# A nanobody against a mycobacterial DUF222 protein

The target is a DUF222 domain-containing protein from Mycobacterium sp. URHB0044.

Target sequence: MFDGSECELIEVMGEATRDESTATAQRLLAVGRLYARRAVELAQWNTWRTDVTAEVAAEVSAAQNVSHARAVGQINYGRTLCERLPMVATVFLRGTIDFRMVSTIIA

Starting nanobody, numbered sequentially along the chain: QVQLVESGGGLVQVGGSLRLSCVVSGSNFIFSSVGWYRQAPGKRREMVADINPFDVTEYAGSVKGRFTISRDNAKKTSYLQMNNVKPEDTGVYYCRLDLRYDYWGQGTQVTVSS

The two are predicted to dock like this:
């Protein structure tokens, strides 16, 4: 029997929303940090023919079972958050803003 | 399950140094902000230092230049290096992990003697 109050349902919705935002932030930031690591590694070996974005997108696609285009999109968001907007990334990690807000800020 | 364990507290002479550690288990430490807070008897818990996932640090004015916060993501540990300690630094020091939820350790006592 569900015996929760309307207040309990609202509380559950709020917690779930925050958790979703936090998880999205972690996923995008992990992609951004992977890009940074691969960029350094490839520069060390002077592999001028290797596209860093293409290599990371393949890894993201495999790890997340997403298309190449979606993987590239995540790289763009992850890099922007890591490289240019670390304060936004910190707020996103806390789950106090959602992905739609983040995408608007970056756009 | 997230657990935070502080250590390194104890008795230290005025002007001395002490290093506190906070070891974290069961969390995504890499993307968490880590903070150190302190509470003297009868006072509110106050922020001392904070380090975010991008190694950006913030300090309370009363400790700036004397304390240094750091993190070691491989060991899931944050450190608070306390130099040139003063009597007003006496209190219980807590570490805080700020991600989806606030997680707090149980605290470690620091007592500055003259």
């Amino acid at each position: 029997m569900f015996d929760g109050s309307e207040c309990e349902l609202i509380e559950v919705m709020g917690e779930a929303t925050r958790d979703e935002s936090t998880a999205t932030a972690q996923r995008l930031l992990a992609v951004g940090r992977l890009y940074a690591r691969r960029a350094v590694e490839l520069a060390q070996w002077n592999t001028w023919r290797t596209d860093v974005t293409a290599e990371v997108a393949a890894e993201v696609s495999a790890a997340q079972n997403v298309s190449h285009a979606r993987a590239v999109g995540q790289i763009n968001y992850g890099r922007t958050l890591c490289e240019r907007l670390p304060m936004v990334a910190t707020v996103f990690l806390r789950g106090t803003i959602d992905f739609r807000m983040v995408s608007t800020i970056i756009a | 399950q997230v657990q935070l364990v502080e250590s390194g507290g104890g008795l230290v002479q005025v002007g001395g140094s002490l290093r506190l550690s906070c070891v974290v288990s069961g969390s995504n430490f890499i993307f968490s902000s880590v903070g150190w807070y302190r509470q003297a008897p009868g006072k509110r818990r106050e922020m001392v230092a904070d380090i975010n996932p991008f190694d950006v640090t913030e300090y309370a004015g009363s400790v700036k230049g004397r304390f240094t916060i750091s993190r070691d993501n491989a060991k899931k540990t944050s450190y608070l290096q306390m130099n040139n300690v003063k009597p007003e630094d006496t209190g219980v020091y807590y570490c805080r992990l700020d991600l989806r939820y606030d997680y707090w350790g149980q605290g470690t006592q620091v007592t500055v003697s003259s």

Every structure and outcome here reflects a computed prediction of the interface, not a laboratory measurement.

## The CDR2 and CDR3 loops

Round 1 makes two mutations in the nanobody, F to Y at position 54 and R to H at position 100. F54, in CDR2, rests against the target's P86 and A89. R100, in CDR3, lies along the target's D19 and T22 and hydrogen-bonds through its backbone to R18. The pair ranks worse than the starting design and is dropped. No reliable binding pose emerges, and the effects of the two mutations cannot be separated.

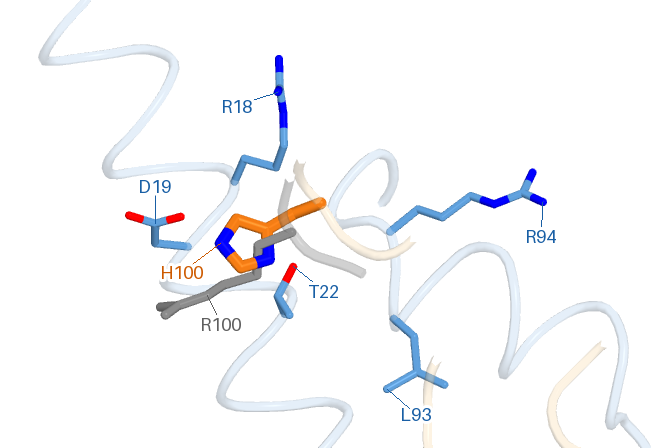
R to H at position 100 near the target's R18, D19 and T22, with the old side chain gray, the new one orange and target residues blue. Each close-up shows one of several predicted models, with close polar atoms joined by dashes; the text goes by what most predictions agree on, which may be fewer bonds.

Round 2 changes L to S at position 99, a CDR3 residue that leans on the target's L93. Computed binding goes up sharply, making this the best design so far. S99 only grazes the target's L93 and R94, and the nanobody's R100 loses its contact with D19. The contacts do not explain the gain, though a smaller residue may let the loop settle more comfortably.

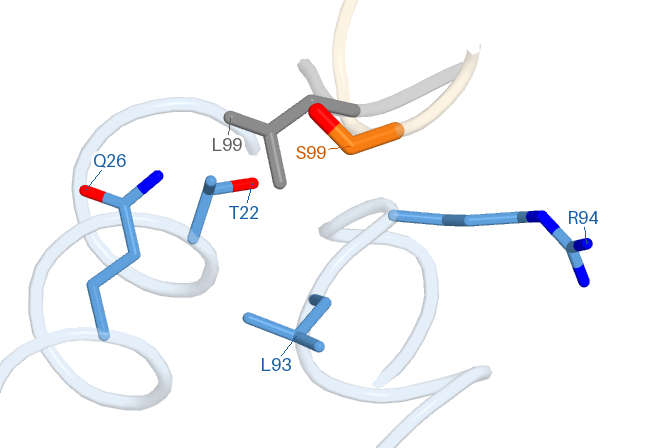
L to S at position 99, with the target's T22, Q26, L93 and R94.

## CDR1, CDR2 and the helical surface

In round 3 the mutation is N to Q at position 28, where the CDR1 asparagine hydrogen-bonds to the target's Q26. The design ranks worse, so N28 stays. The longer glutamine makes the same bond, and the nanobody's I30, N52 and P53 gain contacts with the target's R33, T90 and L93, respectively. Nothing in these contacts accounts for the decline.

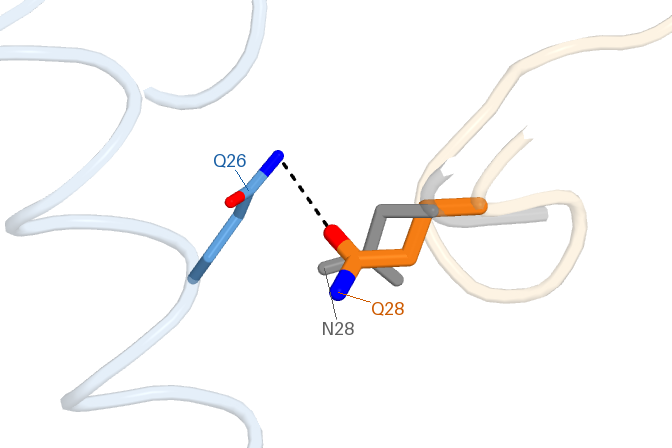
N to Q at position 28, beside the target's Q26.

Round 4 turns to CDR2 with P to W at position 53. The proline's contribution is a backbone hydrogen bond to the target's R33. Computed binding goes up, and W53 joins S99 in the best design so far. The tryptophan keeps that bond, spreads over the target's L29, R33, P86, A89 and L93, and hydrogen-bonds to T90. A broad ring with an NH donor probably suits this largely nonpolar patch with its threonine hydroxyl.

Other nanobody residues adjust. R100 regains the target's D19 and Y101 bonds to E15, while N28 loses its bond to Q26 and F54 gives up contact with L29 and A89.

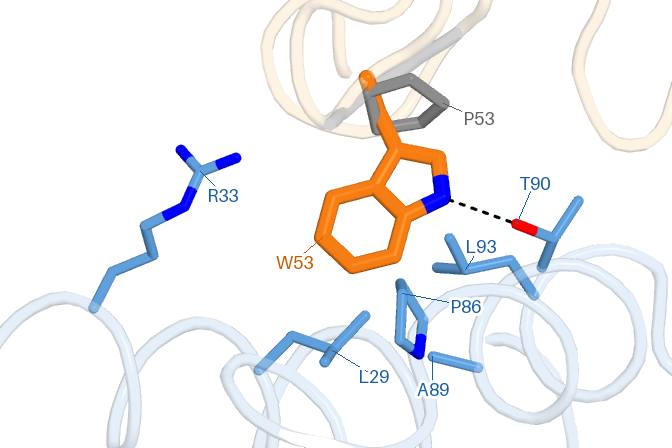
P to W at position 53, among the target's L29, R33, P86, A89, T90 and L93.

Round 5 tries N to Q at position 28 on this new background, where the asparagine simply rests against the target's Q26. The ranking is essentially unchanged, and the mutation is not kept. Glutamine restores the hydrogen bond to Q26, which suggests that this bond is worth little by itself.

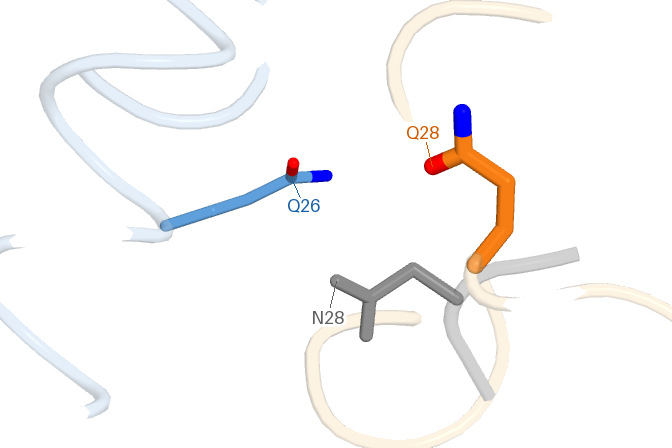
N to Q at position 28, next to the target's Q26.

Round 6 combines N to L at position 28 with F to M at position 54. The old residues touch the target at Q26 and at P86 and M87, respectively. Computed binding goes down, and neither mutation is retained. L28 still meets Q26, but M54 reaches only P86, and the CDR3 contacts from R100 to D19 and from Y101 to E15 disappear. Those losses may matter, but they cannot be assigned to one mutation.

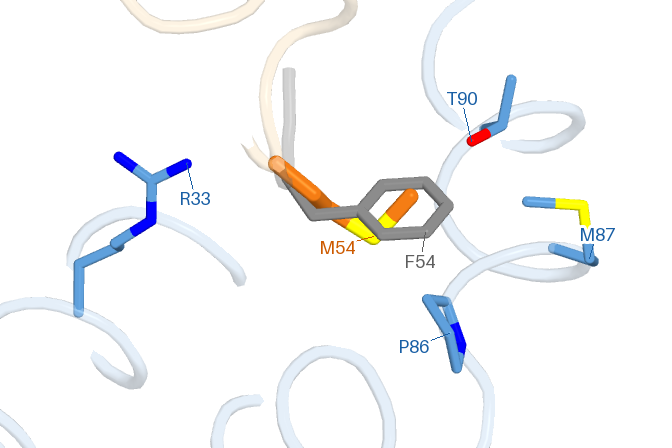
F to M at position 54, with the target's R33, P86, M87 and T90.

## Contacts around the target's R94 and Q26

Round 7 alters CDR3 with D to V at position 98 and S to R at position 99. Both old residues engage the target's R94, D98 through a salt bridge and S99 through a backbone hydrogen bond. The result ranks worse than the best design so far. V98 finds no lasting partner, R99 lies against the target's Q26 and L93, and the nanobody's R100 lets go of D19. Removing an acid and adding a base near R94 could be unfavorable, as could renewed bulk at position 99.

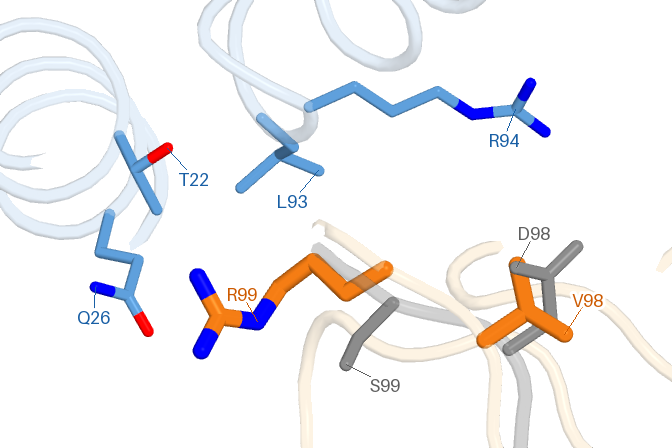
S to R at position 99 and D to V at position 98, near the target's T22, Q26, L93 and R94.

Round 8 substitutes N to D at position 28, giving a negative charge to the residue that touches the target's Q26. Computed binding goes down, and the asparagine remains. D28 both contacts Q26 and hydrogen-bonds to it. One possible reason for the decline is that a neutral partner poorly repays the cost of stripping water from a carboxylate.

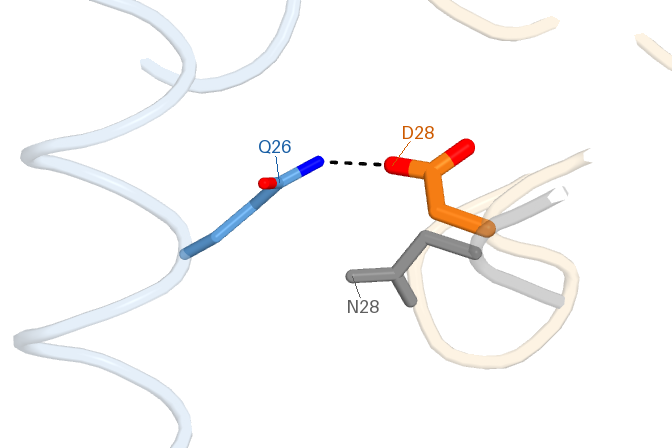
N to D at position 28, beside the target's Q26.

Round 9 pairs two CDR1 mutations, N to Q at position 28 and F to V at position 31. N28 touches only the target's Q26, whereas F31 covers Q26, L29, A30, R33 and L93. This design ranks far worse and is set aside. Its placement on the target is too uncertain to yield contacts. Since Q28 alone made little difference on this background, the loss of the phenyl ring is the likelier cause.

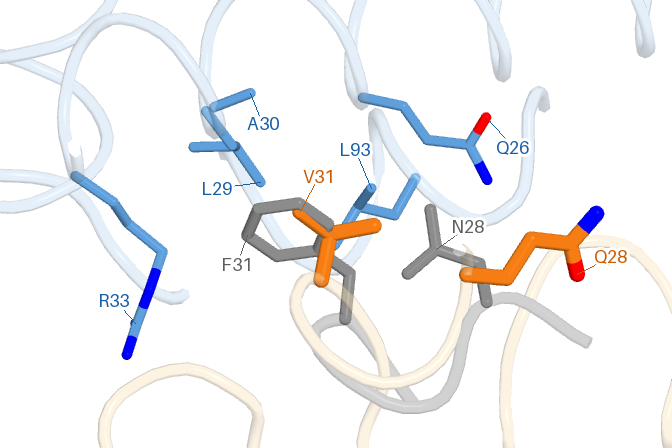
F to V at position 31 and N to Q at position 28, with the target's Q26, L29, A30, R33 and L93.

Round 10 makes a single mutation, F to L at position 31, replacing the ring that spans the target's surface from Q26 to L93. Computed binding goes down, so F31 stays. Leucine holds Q26 and L29 but misses A30, R33 and L93. The nanobody's W53 gains the target's C82 and Y101 bonds to D19, while R100 loses D19. Hydrophobicity alone seems insufficient here without the reach of the flat ring.

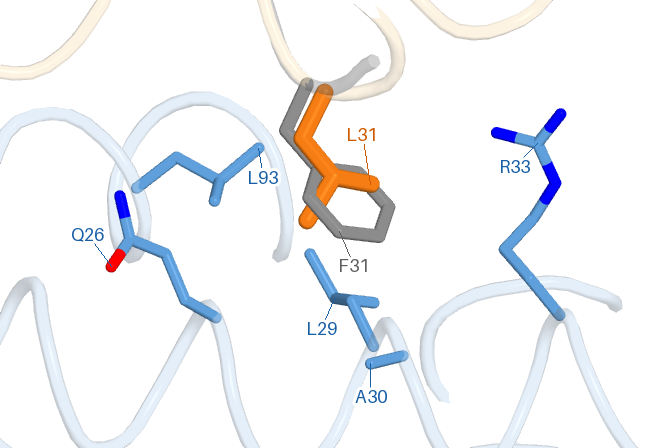
F to L at position 31, facing the target's Q26, L29, A30, R33 and L93.

## The aromatic positions

Round 11 enlarges a CDR2 side chain with F to W at position 54, where phenylalanine sits against the target's P86 and M87. The variant ranks worse and is discarded. Despite its size, tryptophan touches only P86. Methionine also lost M87 in round 6, so phenylalanine may simply fit this spot more closely than either.

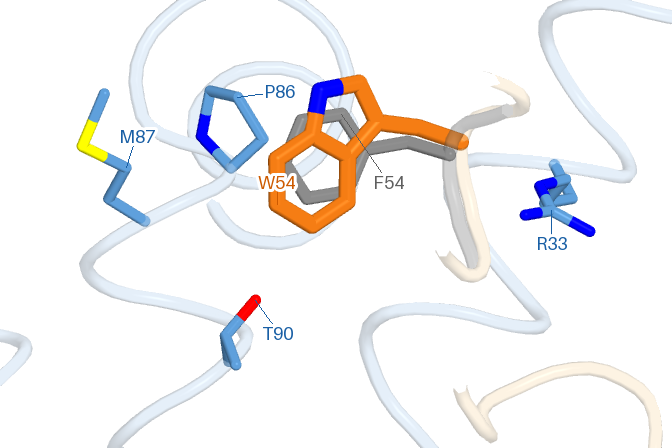
F to W at position 54, near the target's R33, P86, M87 and T90.

In round 12, Y to W at position 101 replaces the CDR3 tyrosine that hydrogen-bonds to the target's E15. Computed binding holds about level, and the best design so far keeps its tyrosine. W101 merely brushes E15, so the hydrogen bond appears to be dispensable.

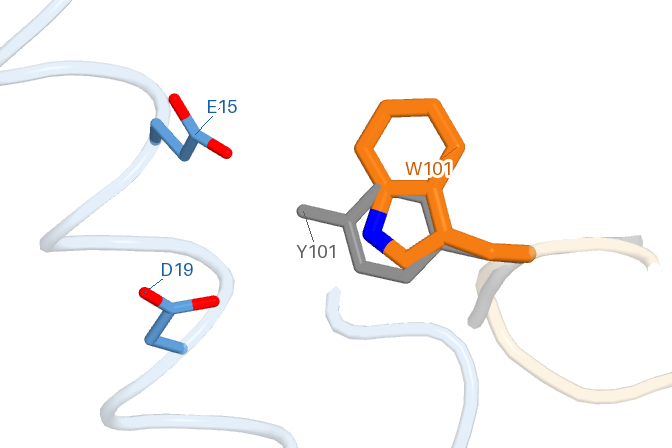
Y to W at position 101, with the target's E15 and D19.

Round 13 introduces N to T at position 28 and F to I at position 31. The asparagine touches the target's Q26, and the phenylalanine touches Q26, L29, A30, R33 and L93. Computed binding goes down steeply, and both mutations are dropped. The prediction settles on no trustworthy arrangement of the two proteins. That fits the earlier results of removing the ring at position 31, although T28 may share the responsibility.

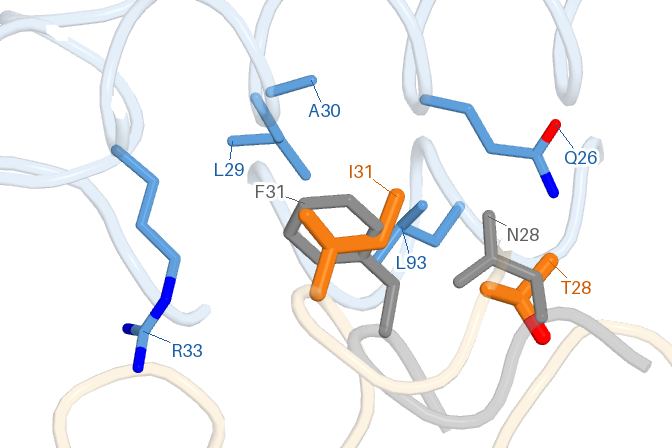
F to I at position 31 and N to T at position 28, near the target's Q26, L29, A30, R33 and L93.

Round 14 tests Y to H at position 101, again replacing the tyrosine bonded to the target's E15. The design ranks better and becomes the best design so far, carrying W53, S99 and H101. Histidine makes no persistent contact with the target, and the nanobody's R100 loses its packing against D19. The contacts leave the improvement unexplained. A smaller ring might give the neighboring residues more room.

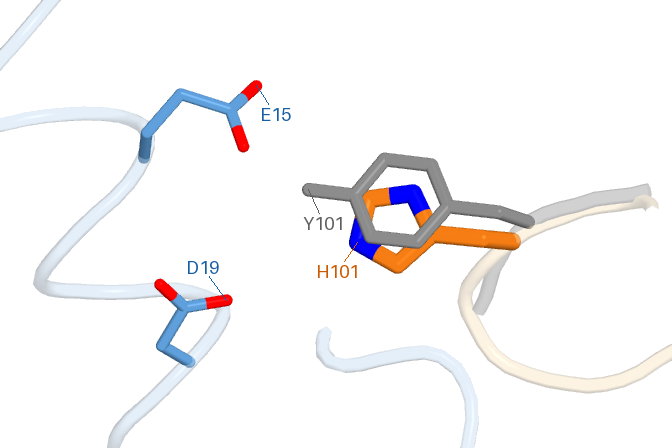
Y to H at position 101, with the target's E15 and D19.

## The three loops across the binding face

Round 15 brings together N to Q at position 28 and D to H at position 98. N28 rests against the target's Q26, while D98 by now has no stable contact with the target. Computed binding goes up, and both mutations are carried forward. Q28 lies against Q26 much as asparagine did, and H98 also stays free of lasting contacts. Glutamine alone did not help earlier designs, but neither mutation is tested singly on this one, so the gain belongs to the pair and its cause is unclear.

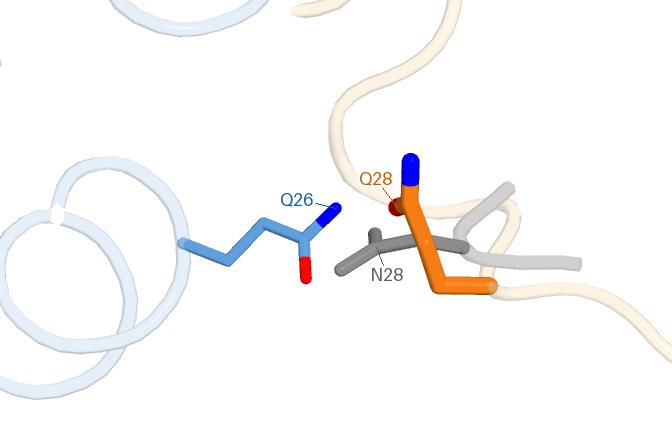
N to Q at position 28, alongside the target's Q26.

Round 16 applies F to V at position 31 by itself, at the residue that covers the target's Q26, L29, A30, R33 and L93. Against the best design so far it ranks far worse. Valine reaches only Q26. The nanobody's Q28 loses Q26, and W53 gains the target's C82 but no longer packs against R33. The ring thus appears both to fill its own site and to help position its neighbors, which supports the reading of round 9.

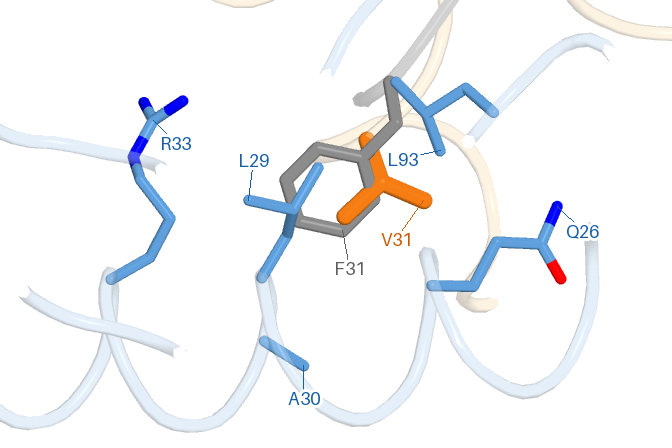
F to V at position 31, facing the target's Q26, L29, A30, R33 and L93.

Round 17 changes W to Y at position 53. The tryptophan lies across the target's L29, R33, P86, A89 and L93, with a hydrogen bond to T90 and a backbone bond to R33. Computed binding goes down by a large margin, and W53 stays. Tyrosine keeps both bonds and adds bonds to the backbone of P86 and T90, but its packing shrinks to T90 and L93. Extra hydrogen bonds apparently cannot replace broad nonpolar coverage.

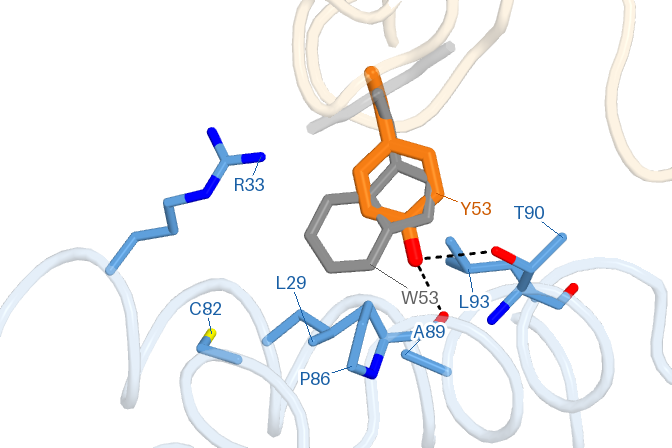
W to Y at position 53, among the target's L29, R33, P86, A89, T90 and L93.

Round 18 puts W to F at position 53, exchanging the ring system that reaches from the target's L29 to P86 and T90. The design ranks far worse and is not kept. Phenylalanine retains L29, R33, L93 and the backbone bond, but loses P86, A89 and the bond to T90. The nanobody's F54 picks up the target's C82 and A89, while F31 loses R33. Taken with the tyrosine result, this suggests that a single ring is too small to span the patch.

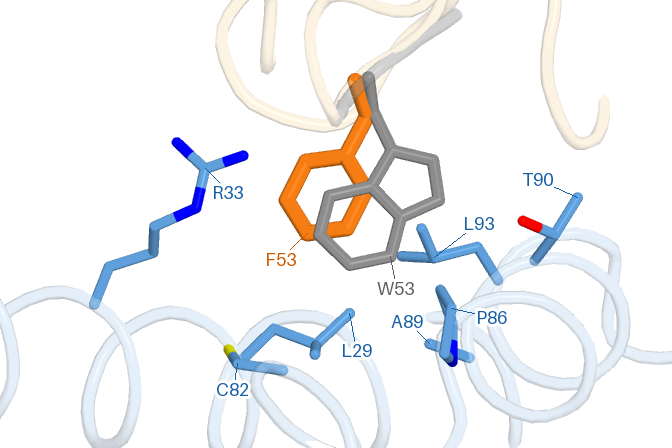
W to F at position 53, with the target's L29, R33, P86, A89, T90 and L93.

Round 19 removes a CDR3 side chain with R to G at position 100. In the best design so far, this arginine forms salt bridges with the target's E15 and D19 and hydrogen-bonds to the E15 backbone. It also lies against T22 and the like-charged R18. Computed binding goes down heavily, so R100 remains. Glycine makes only glancing contact with the target's T22, L93 and R94, while the nanobody's H101 now touches E15 and bonds to D19. The lost charge pairing is the likely cause, perhaps compounded by a more flexible loop.

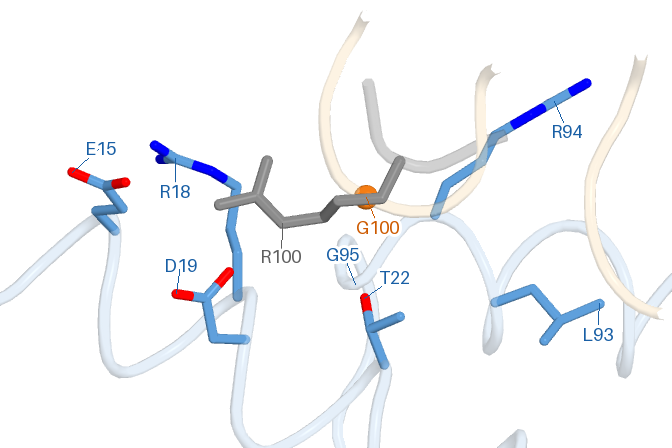
R to G at position 100, near the target's E15, R18, D19 and T22.

## The interface as a whole

The best design overall comes from round 15. It carries Q28, W53, H98, S99 and H101, ranks far better than the starting nanobody, and has a confidently predicted interface.

Final sequence: QVQLVESGGGLVQVGGSLRLSCVVSGSQFIFSSVGWYRQAPGKRREMVADINWFDVTEYAGSVKGRFTISRDNAKKTSYLQMNNVKPEDTGVYYCRLHSRHDYWGQGTQVTVSS

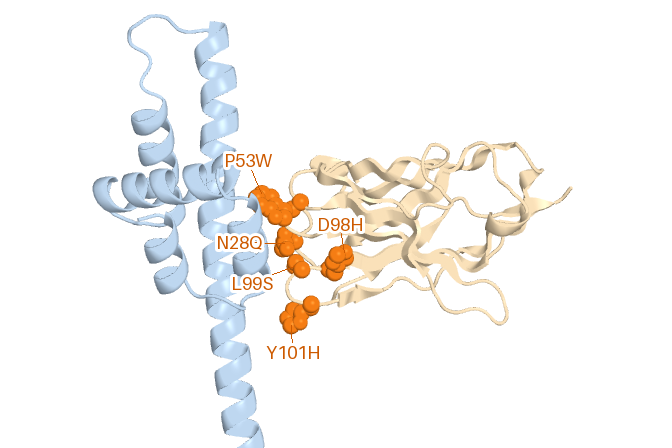
The whole final complex, with the target pale blue, the nanobody pale orange and the side chains that differ from the start as orange spheres.

The predictions favor a binder built on three anchors. Phenylalanine at position 31 covers the target's Q26, L29, A30, R33 and L93. Tryptophan at position 53 shares part of that surface, extends to P86 and A89, and hydrogen-bonds to T90. Arginine at position 100 supplies a long, positive side chain for the acidic E15 and D19, despite the nearby R18.

Around these anchors, the predictions favor phenylalanine at position 54 against the target's P86 and a neutral amide at position 28 against Q26. They prefer serine to leucine at position 99 and histidine to tyrosine at position 101, although neither holds a firm contact in the final complex. Histidine at position 98 is supported only together with Q28.

The choices to avoid, on the computed evidence, are smaller aliphatic residues at position 31, single rings at position 53, tryptophan at position 54, aspartate at position 28 and glycine at position 100. An added hydrogen bond is a poor guide to predicted binding on this target, which responds more consistently to broad aromatic coverage of its nonpolar patch and a positive charge at its acidic one.